# Reading the interface of a phosphatase minibinder

The starting design is a 66-residue helical minibinder aimed at a phosphotyrosine protein phosphatase I domain-containing protein from unclassified Deltaproteobacteria.

Target: MKKVIFLCLGNSCRSQMAEAFAKMYGKGIIEAYSAGARPAGYVHSHTVTVMNEVGVNLGGHTSKPIDRNFLEQMDWVVTMTRESRAVVSSLPSHIHCVHWDVDDPVFVFGKEERVLQAFRLTRDHIKKKVLALIEDIKQRD

Starting design: QQKKLSKDQKTNAENFEHLLVIFSKDGDKKVIKELKELLKKAKEGDEKAIEEFKKIAQEYKKKHYQ

Here is the predicted structure of the unmutated complex.
């Protein structure tokens, strides 16, 4: 199995969604992890809500900091935040480093339905990215 | 006297509070102090505080997190 870690800013939304989808759709292919450049210390309530809507349970998921030594053990590092660029750029060259340009819905304000919809759009975007990554990993084997 | 917030105000305050936790880790003390004052006002139902927080958060996102 390939070790894949997803990095975002707070490890409360985007990287949590990515980890969960990678565990679900990449079973037997991906050993999935996540971390945050500025960990919130918890998974965002709207992340839990919108993932539950598609039958994905985030029970046991935690918000945690980036550990450089752990990154060095990965086959793939996927980043969704500028904050992690310096750490990622210093990794050994055999590690596949990929950047995903995915909006962080925590910056969206307004009516509750608008905010939840931003989380849903991020969820759906990340699902597509994860499915594509799984296919890329399979082709390289 | 307890302040009653709308569902929209509660949702915005949650994201507001979440971002403040994240921003506090970078050590930009001036921005953090201002955001803390705005959060306090937003929890009192001040709609202008939510709009001002949004403006500051979007600027900070562009500069530091995009």
């Amino acid at each position: 199995m390939k070790k894949v870690i997803f990095l975002c800013l707070g490890n409360s939304c985007r990287s949590q969604m990515a980890e969960a989808f990678a565990k679900m759709y990449g079973k037997g292919i991906i050993e999935a992890y996540s971390a945050g450049a500025r960990p919130a210390g918890y998974v965002h309530s709207h992340t839990v809500t919108v993932m539950n809507e598609v039958g994905v349970n985030l029970g046991g998921h935690t918000s945690k900091p980036i550990d450089r030594n752990f990154l060095e053990q990965m086959d793939w590092v996927v980043t969704m935040t500028r904050e992690s660029r310096a750490v990622v750029s210093s990794l050994p060259s055999h590690i596949h480093c990929v950047h995903w340009d995915v909006d962080d819905p925590v910056f969206v304000f307004g009516k509750e339905e608008r905010v939840l919809q931003a989380f849903r759009l991020t969820r759906d975007h990340i699902k597509k990215k994860v499915l594509a990554l799984i296919e890329d990993i399979k082709q390289r084997d | 006297q307890q302040k009653k917030l709308s569902k929209d105000q509660k949702t915005n305050a949650e994201n507001f509070e979440h971002l403040l936790v994240i921003f506090s880790k970078d050590g930009d003390k001036k921005v953090i102090k201002e955001l803390k004052e705005l959060l306090k006002k937003a929890k009192e139902g001040d709609e202008k505080a939510i709009e001002e927080f949004k403006k500051i958060a979007q600027e900070y996102k562009k500069k530091h997190y995009q």

The binder's first helix lies across the target loops bearing Arg38 to His44 and Val106 to Lys111. Its third helix sits beside target Phe107 and Phe109, while its second faces away from the interface. All structures and binding effects here are model predictions, and experiments could disagree.

Each design adds substitutions to the incumbent, the best binder so far.

## Glu34 to Lys and His64 to Lys

Problem: With these substitutions, is the binder predicted to hold the target more or less avidly?

Solution: More avidly, and this design becomes the incumbent. Position 34 makes no lasting target contact either way. His64 grazes target Arg82 and Glu83, and Lys64 only Glu83. Added positive charge might help, but the contacts don't explain the gain.

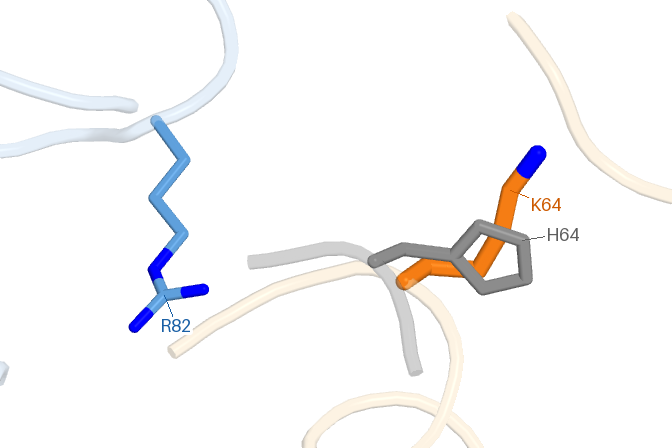
His64 to Lys near target Arg82, with the old side chain gray, the new one orange and target residues blue. In every panel, a dashed line is a polar contact in that particular model; the discussion ignores those that don't recur across predictions.

## Glu14 to Asp and Phe16 to Tyr

Problem: Does this pair qualify as a predicted improvement?

Solution: It doesn't; predicted binding drops sharply. Glu14 rests against target His44 and hydrogen-bonds to Ser45, whereas the shorter Asp hardly reaches them. Tyr16 keeps Phe16's contact with target Phe109. Lost reach is a plausible cause, though the substitutions aren't tested separately.

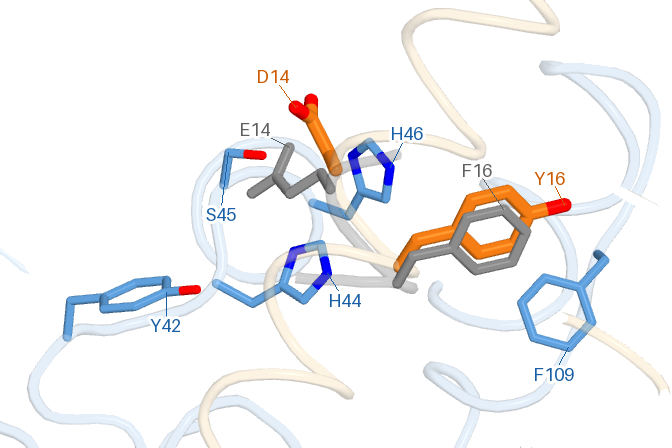
Glu14 to Asp and Phe16 to Tyr, with target His44, Ser45 and Phe109.

## Phe16 to His and Tyr65 to Leu

Problem: How does this design compare with the incumbent in predicted affinity?

Solution: It falls short. His16 still meets target Phe109, but Leu65 only skims target Leu9, Glu83 and Phe107, where Tyr65 nestles. The smaller side chain may underfill that space, and His16 could also contribute.

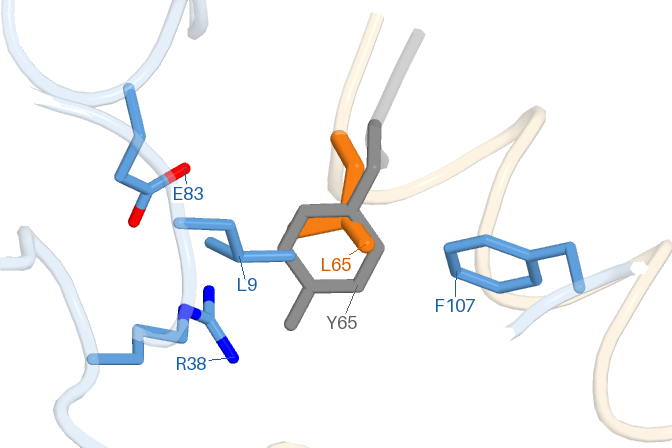
Tyr65 to Leu, with target Leu9, Arg38, Glu83 and Phe107.

## Val21 to Tyr

Problem: Is this substitution expected to make the binder stick better?

Solution: No, modelled binding worsens. Either residue touches target Ala40, but with Tyr21, binder His18 loses its packing against target Tyr42 and His44. The bulky ring may unsettle its neighbor.

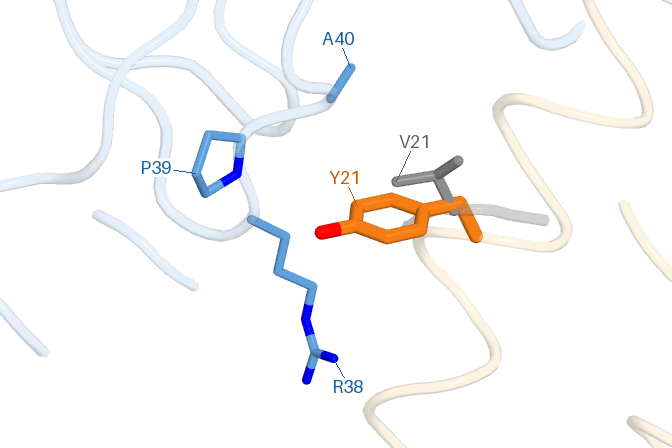
Val21 to Tyr beside target Arg38, Pro39 and Ala40.

## Lys61 to Tyr

Problem: Does this substitution weaken or strengthen the modelled association?

Solution: It weakens it. Tyr61 keeps the lysine's contact with target Phe107 and adds target Leu9, but binder Gln58 loses its hydrogen bond to the Phe107 backbone. The flexible lysine may simply fit better.

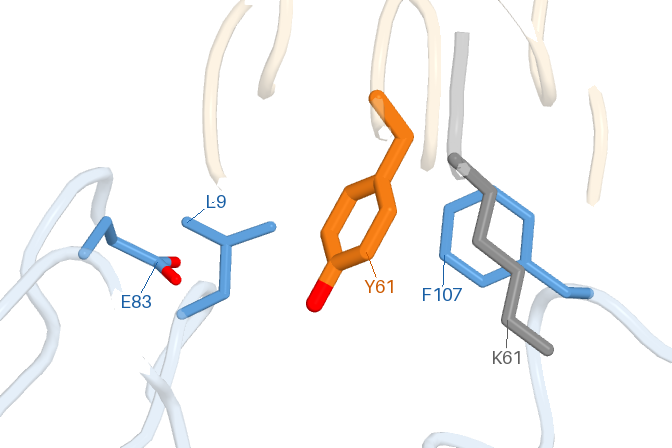
Lys61 to Tyr, with target Leu9, Glu83 and Phe107.

## Gln58 to Leu

Problem: Is binding predicted to become more or less avid?

Solution: More avid, so Leu58 joins the incumbent. Glutamine's hydrogen bond to the target Phe107 backbone gives way to nonpolar contact with Phe107 and Phe109. A compact, greasy side chain seems to suit these rings better.

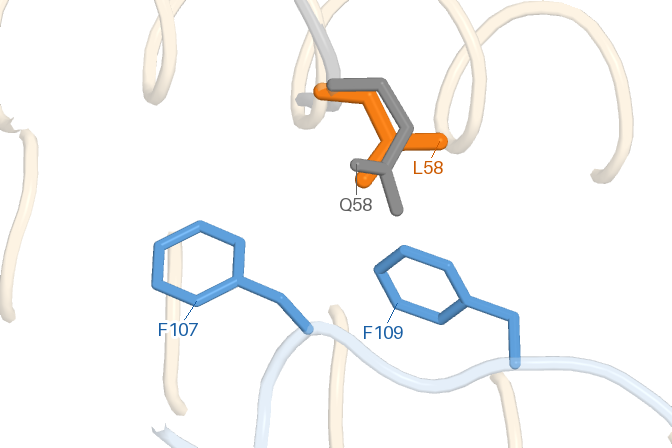
Gln58 to Leu beside target Phe107 and Phe109.

## Phe23 to Tyr

Problem: Does this substitution earn a place on predicted binding?

Solution: It doesn't; computed binding falls steeply. Phe23 leans on target Phe107, while Tyr23 scarcely meets it, and binder Asn15 loses a hydrogen bond to the target Val106 backbone. The added hydroxyl is probably hard to accommodate in this nonpolar spot.

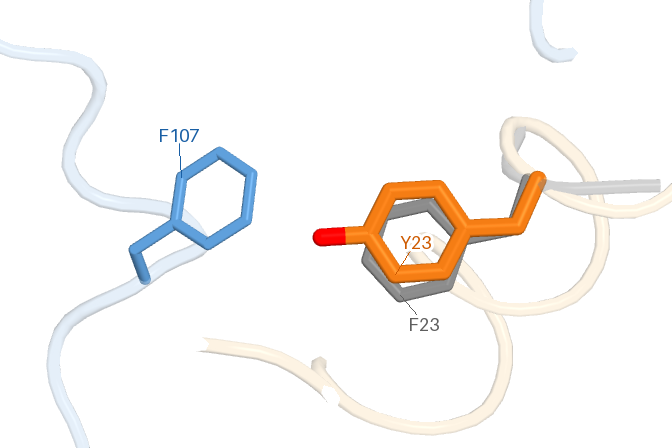
Phe23 to Tyr beside target Phe107.

## Leu58 to His

Problem: How does this design's predicted affinity measure up?

Solution: It trails the incumbent's. His58 touches target Phe107 and Phe109, as leucine does, and restores the hydrogen bond to the Phe107 backbone. As with glutamine, that bond apparently doesn't repay having a polar group here.

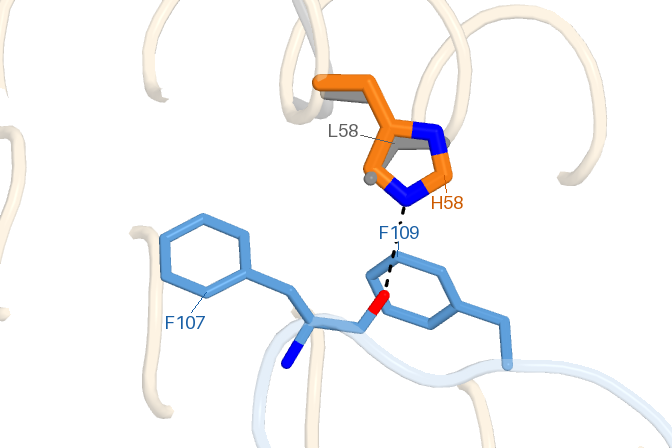
Leu58 to His, with target Phe107 and Phe109.

## Asp8 to Arg and Lys25 to Arg

Problem: Should this pair make the binder stick better, according to the predictions?

Solution: No, binding is predicted to suffer. Arg25 reproduces the lysine's contacts with target Arg38 and Pro39. Arg8 touches target Gly110 and Lys111 but lacks Asp8's hydrogen bond to the Glu112 backbone. That loss, with a charge reversal beside Lys111, is the likelier culprit, though untested alone.

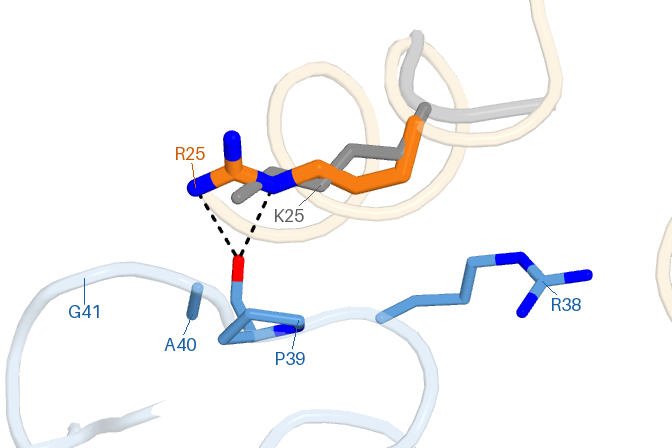
Lys25 to Arg near target Arg38, Pro39 and Ala40.

## Ala57 to Met and Leu58 to Met

Problem: Do these substitutions weaken or strengthen the computed association?

Solution: They weaken it greatly. Ala57 only brushes target Phe107 and Phe109, while Leu58 sits firmly against them. Both methionines merely graze Phe107, and binder Lys25 slips off target Arg38 and Pro39. Shape appears to matter as well as hydrophobicity.

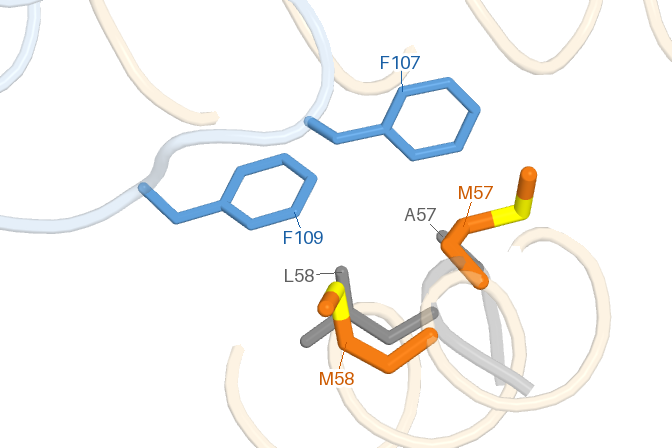
Ala57 to Met and Leu58 to Met, with target Phe107 and Phe109.

## Asp26 to Gln

Problem: Is the binder expected to grip more or less avidly?

Solution: Far less avidly, in the prediction. Asp26 forms a salt bridge with target Arg38. Neutral Gln26 still touches and hydrogen-bonds to that arginine, which suggests the negative charge is what counts.

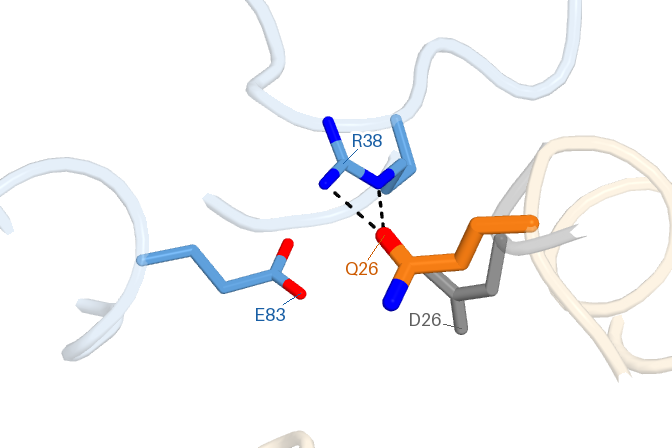
Asp26 to Gln, with target Arg38 and Glu83.

## Asn15 to Asp and Tyr65 to Leu

Problem: Does this pair make the cut on predicted binding?

Solution: It doesn't; predicted binding plunges. Asn15 hydrogen-bonds to target His44 and the Val106 and Val108 backbone, and touches Val106 and Phe109. Asp15 keeps only the His44 bond, and burying its charge is probably costly. Leu65 again loosens contact with target Leu9 and Glu83, so the blame may be shared.

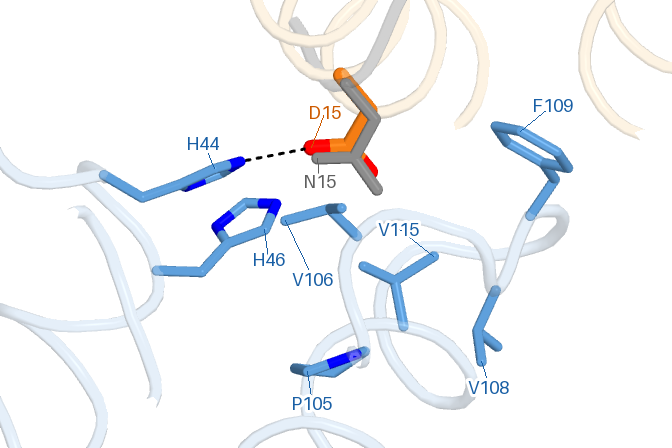
Asn15 to Asp, with target His44, Val106, Val108 and Phe109.

## Asn15 to Leu and Val31 to Leu

Problem: Where does this design stand against the incumbent in predicted affinity?

Solution: It comes out ahead and takes over, with both substitutions. Leu15 gives up asparagine's hydrogen bonds and settles among target His44, Val106, Phe109, Val115 and Phe119, a largely nonpolar pocket. Position 31 has no persistent target contact before or after, so Leu15 is the likelier contributor, though it isn't tested alone.

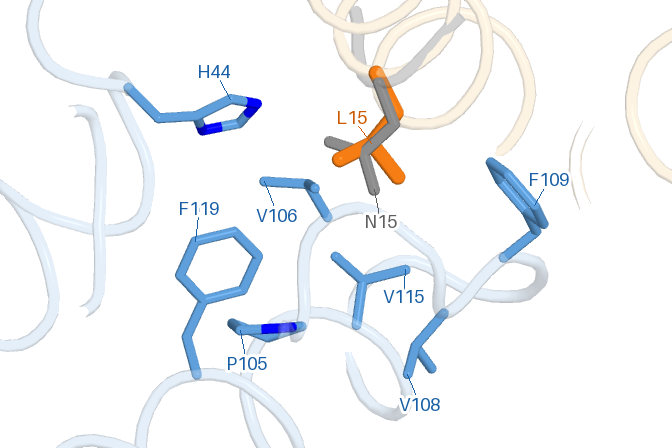
Asn15 to Leu among target His44, Val106, Phe109, Val115 and Phe119.

## Leu58 to Trp and Lys61 to Tyr

Problem: Is this pair predicted to help the binder stick?

Solution: No, modelled binding declines. Trp58 contacts target Phe107 in place of Leu58's Phe109, and Tyr61 again adds target Leu9 to Phe107. Meanwhile, binder Leu15 loses touch with target His44. The large rings may shift the first helix's seating.

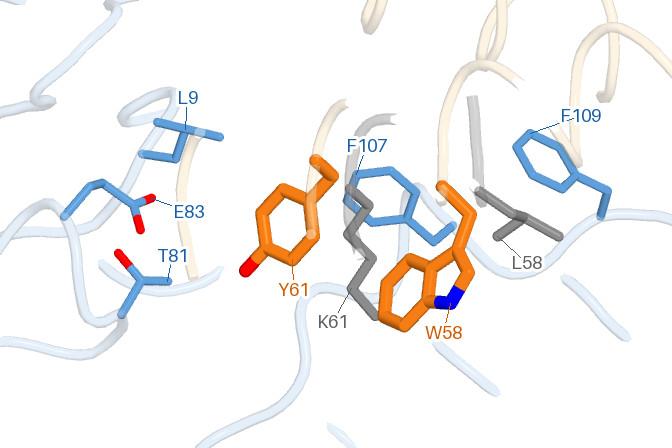
Leu58 to Trp and Lys61 to Tyr, with target Leu9, Phe107 and Phe109.

## Ala57 to Ser and Tyr65 to Arg

Problem: Is the predicted association weaker or stronger with these substitutions?

Solution: Weaker. Ser57 keeps alanine's contact with target Phe109. Arg65 makes a backbone hydrogen bond to target Arg82 but abandons the tyrosine's contacts with Leu9, Glu83 and Phe107. This hints again that the ring matters, although position 65 never changes alone.

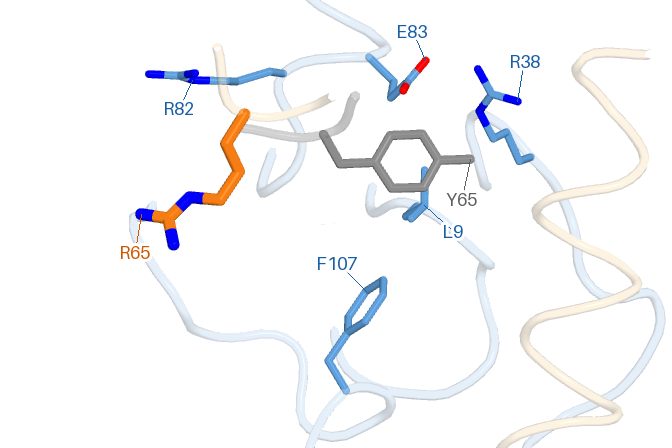
Tyr65 to Arg, with target Leu9, Arg82, Glu83 and Phe107.

## Leu19 to Arg

Problem: Does modelled binding become more or less avid?

Solution: Much less avid. Leu19 tucks against target Val106, Phe107 and Phe109. Arg19 hydrogen-bonds to that loop's backbone but keeps side-chain packing only with Phe107, and binder Leu15 loses target Phe109. The new bonds seem poor compensation for a charge in the hydrophobic center.

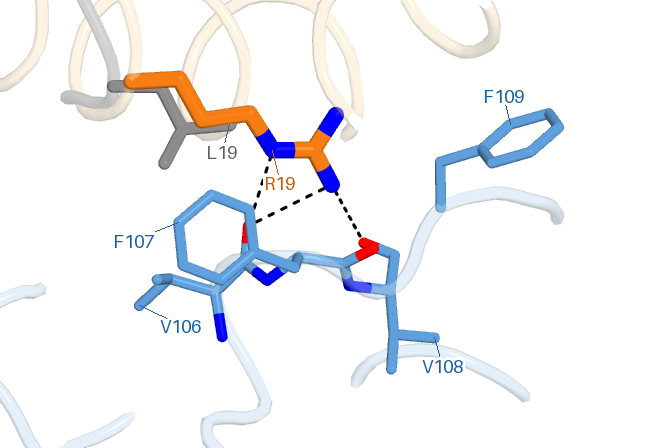
Leu19 to Arg beside target Val106, Phe107, Val108 and Phe109.

## Lys36 to Glu

Problem: Does this substitution count as a predicted improvement?

Solution: It doesn't; predicted binding is essentially flat, and the incumbent stays. Neither residue makes regular contact with the target from the second helix, which probably explains the indifference to charge.

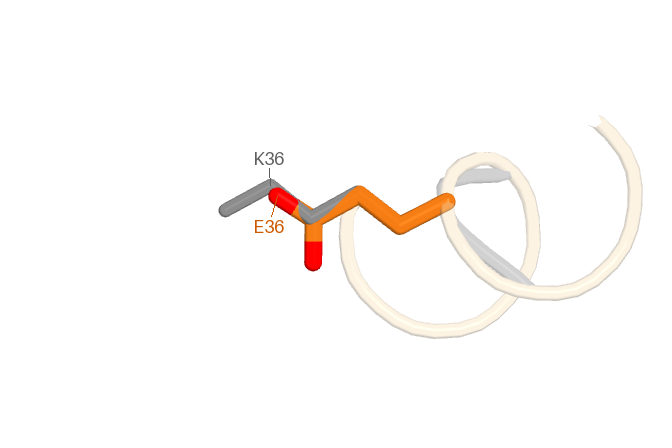
Lys36 to Glu, with no target residue close enough to draw.

## Lys54 to Tyr and Lys61 to Ile

Problem: How does this design compare in computed affinity?

Solution: It falls far below the incumbent. Tyr54 still meets target Phe109, and Ile61 target Phe107, as the lysines do. Elsewhere, binder His18 loses its hydrogen bond to target Tyr42, and Ile22 loses target Gly10 and Ala40. The local contacts don't explain so large a drop.

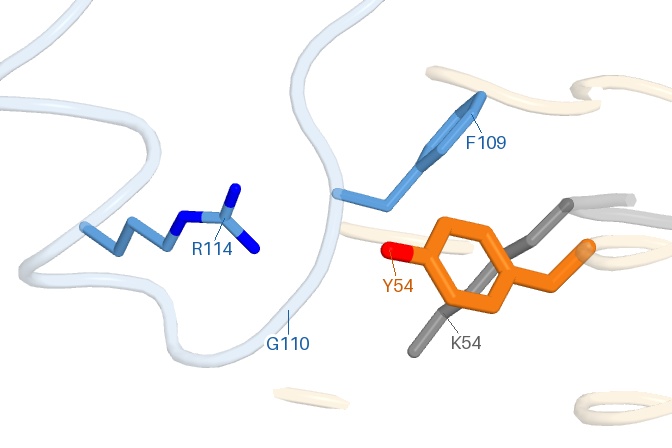
Lys54 to Tyr near target Phe109, Gly110 and Arg114.

## The resulting binder

The best design carries Asn15 to Leu, Val31 to Leu, Glu34 to Lys, Gln58 to Leu and His64 to Lys. It is predicted to bind far better than the start, with a confidently modelled interface.

Final design: QQKKLSKDQKTNAELFEHLLVIFSKDGDKKLIKKLKELLKKAKEGDEKAIEEFKKIALEYKKKKYQ

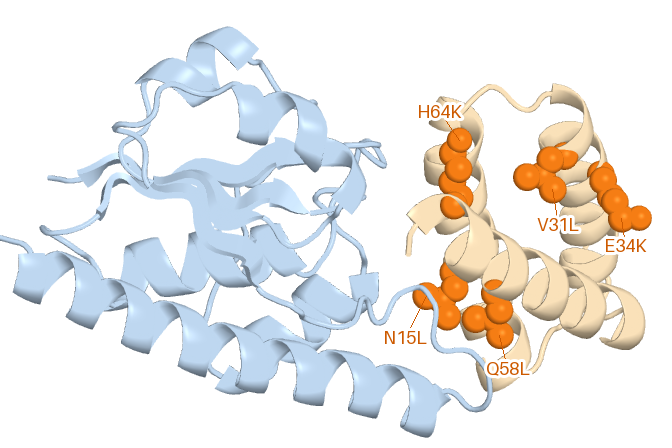
The whole final complex, with the target pale blue, the binder pale orange and side chains that differ from the start as orange spheres.

## What this target wants

The predictions favor a well-fitted nonpolar center against target Val106, Phe107 and Phe109: leucine at binder positions 15, 19 and 58, and phenylalanine at 23. Polar replacements at 19 and 58 fare worse even when they add hydrogen bonds.

Around that center, they favor keeping binder Asp26 paired with target Arg38, and a small residue at 21 so that His18 stays against target Tyr42 and His44. Evidence from paired substitutions, which is less certain, supports binder Asp8 by the target Glu112 backbone, Glu14 reaching target Ser45, and Tyr65 against target Leu9 and Glu83.

The predictions discourage charge in the center, a hydroxyl at 23, and aromatic bulk at 21 or 61. Replacing the lysines at 54 and 61 with greasier residues also lowers predicted binding, so hydrophobicity seems to pay only where its shape fits.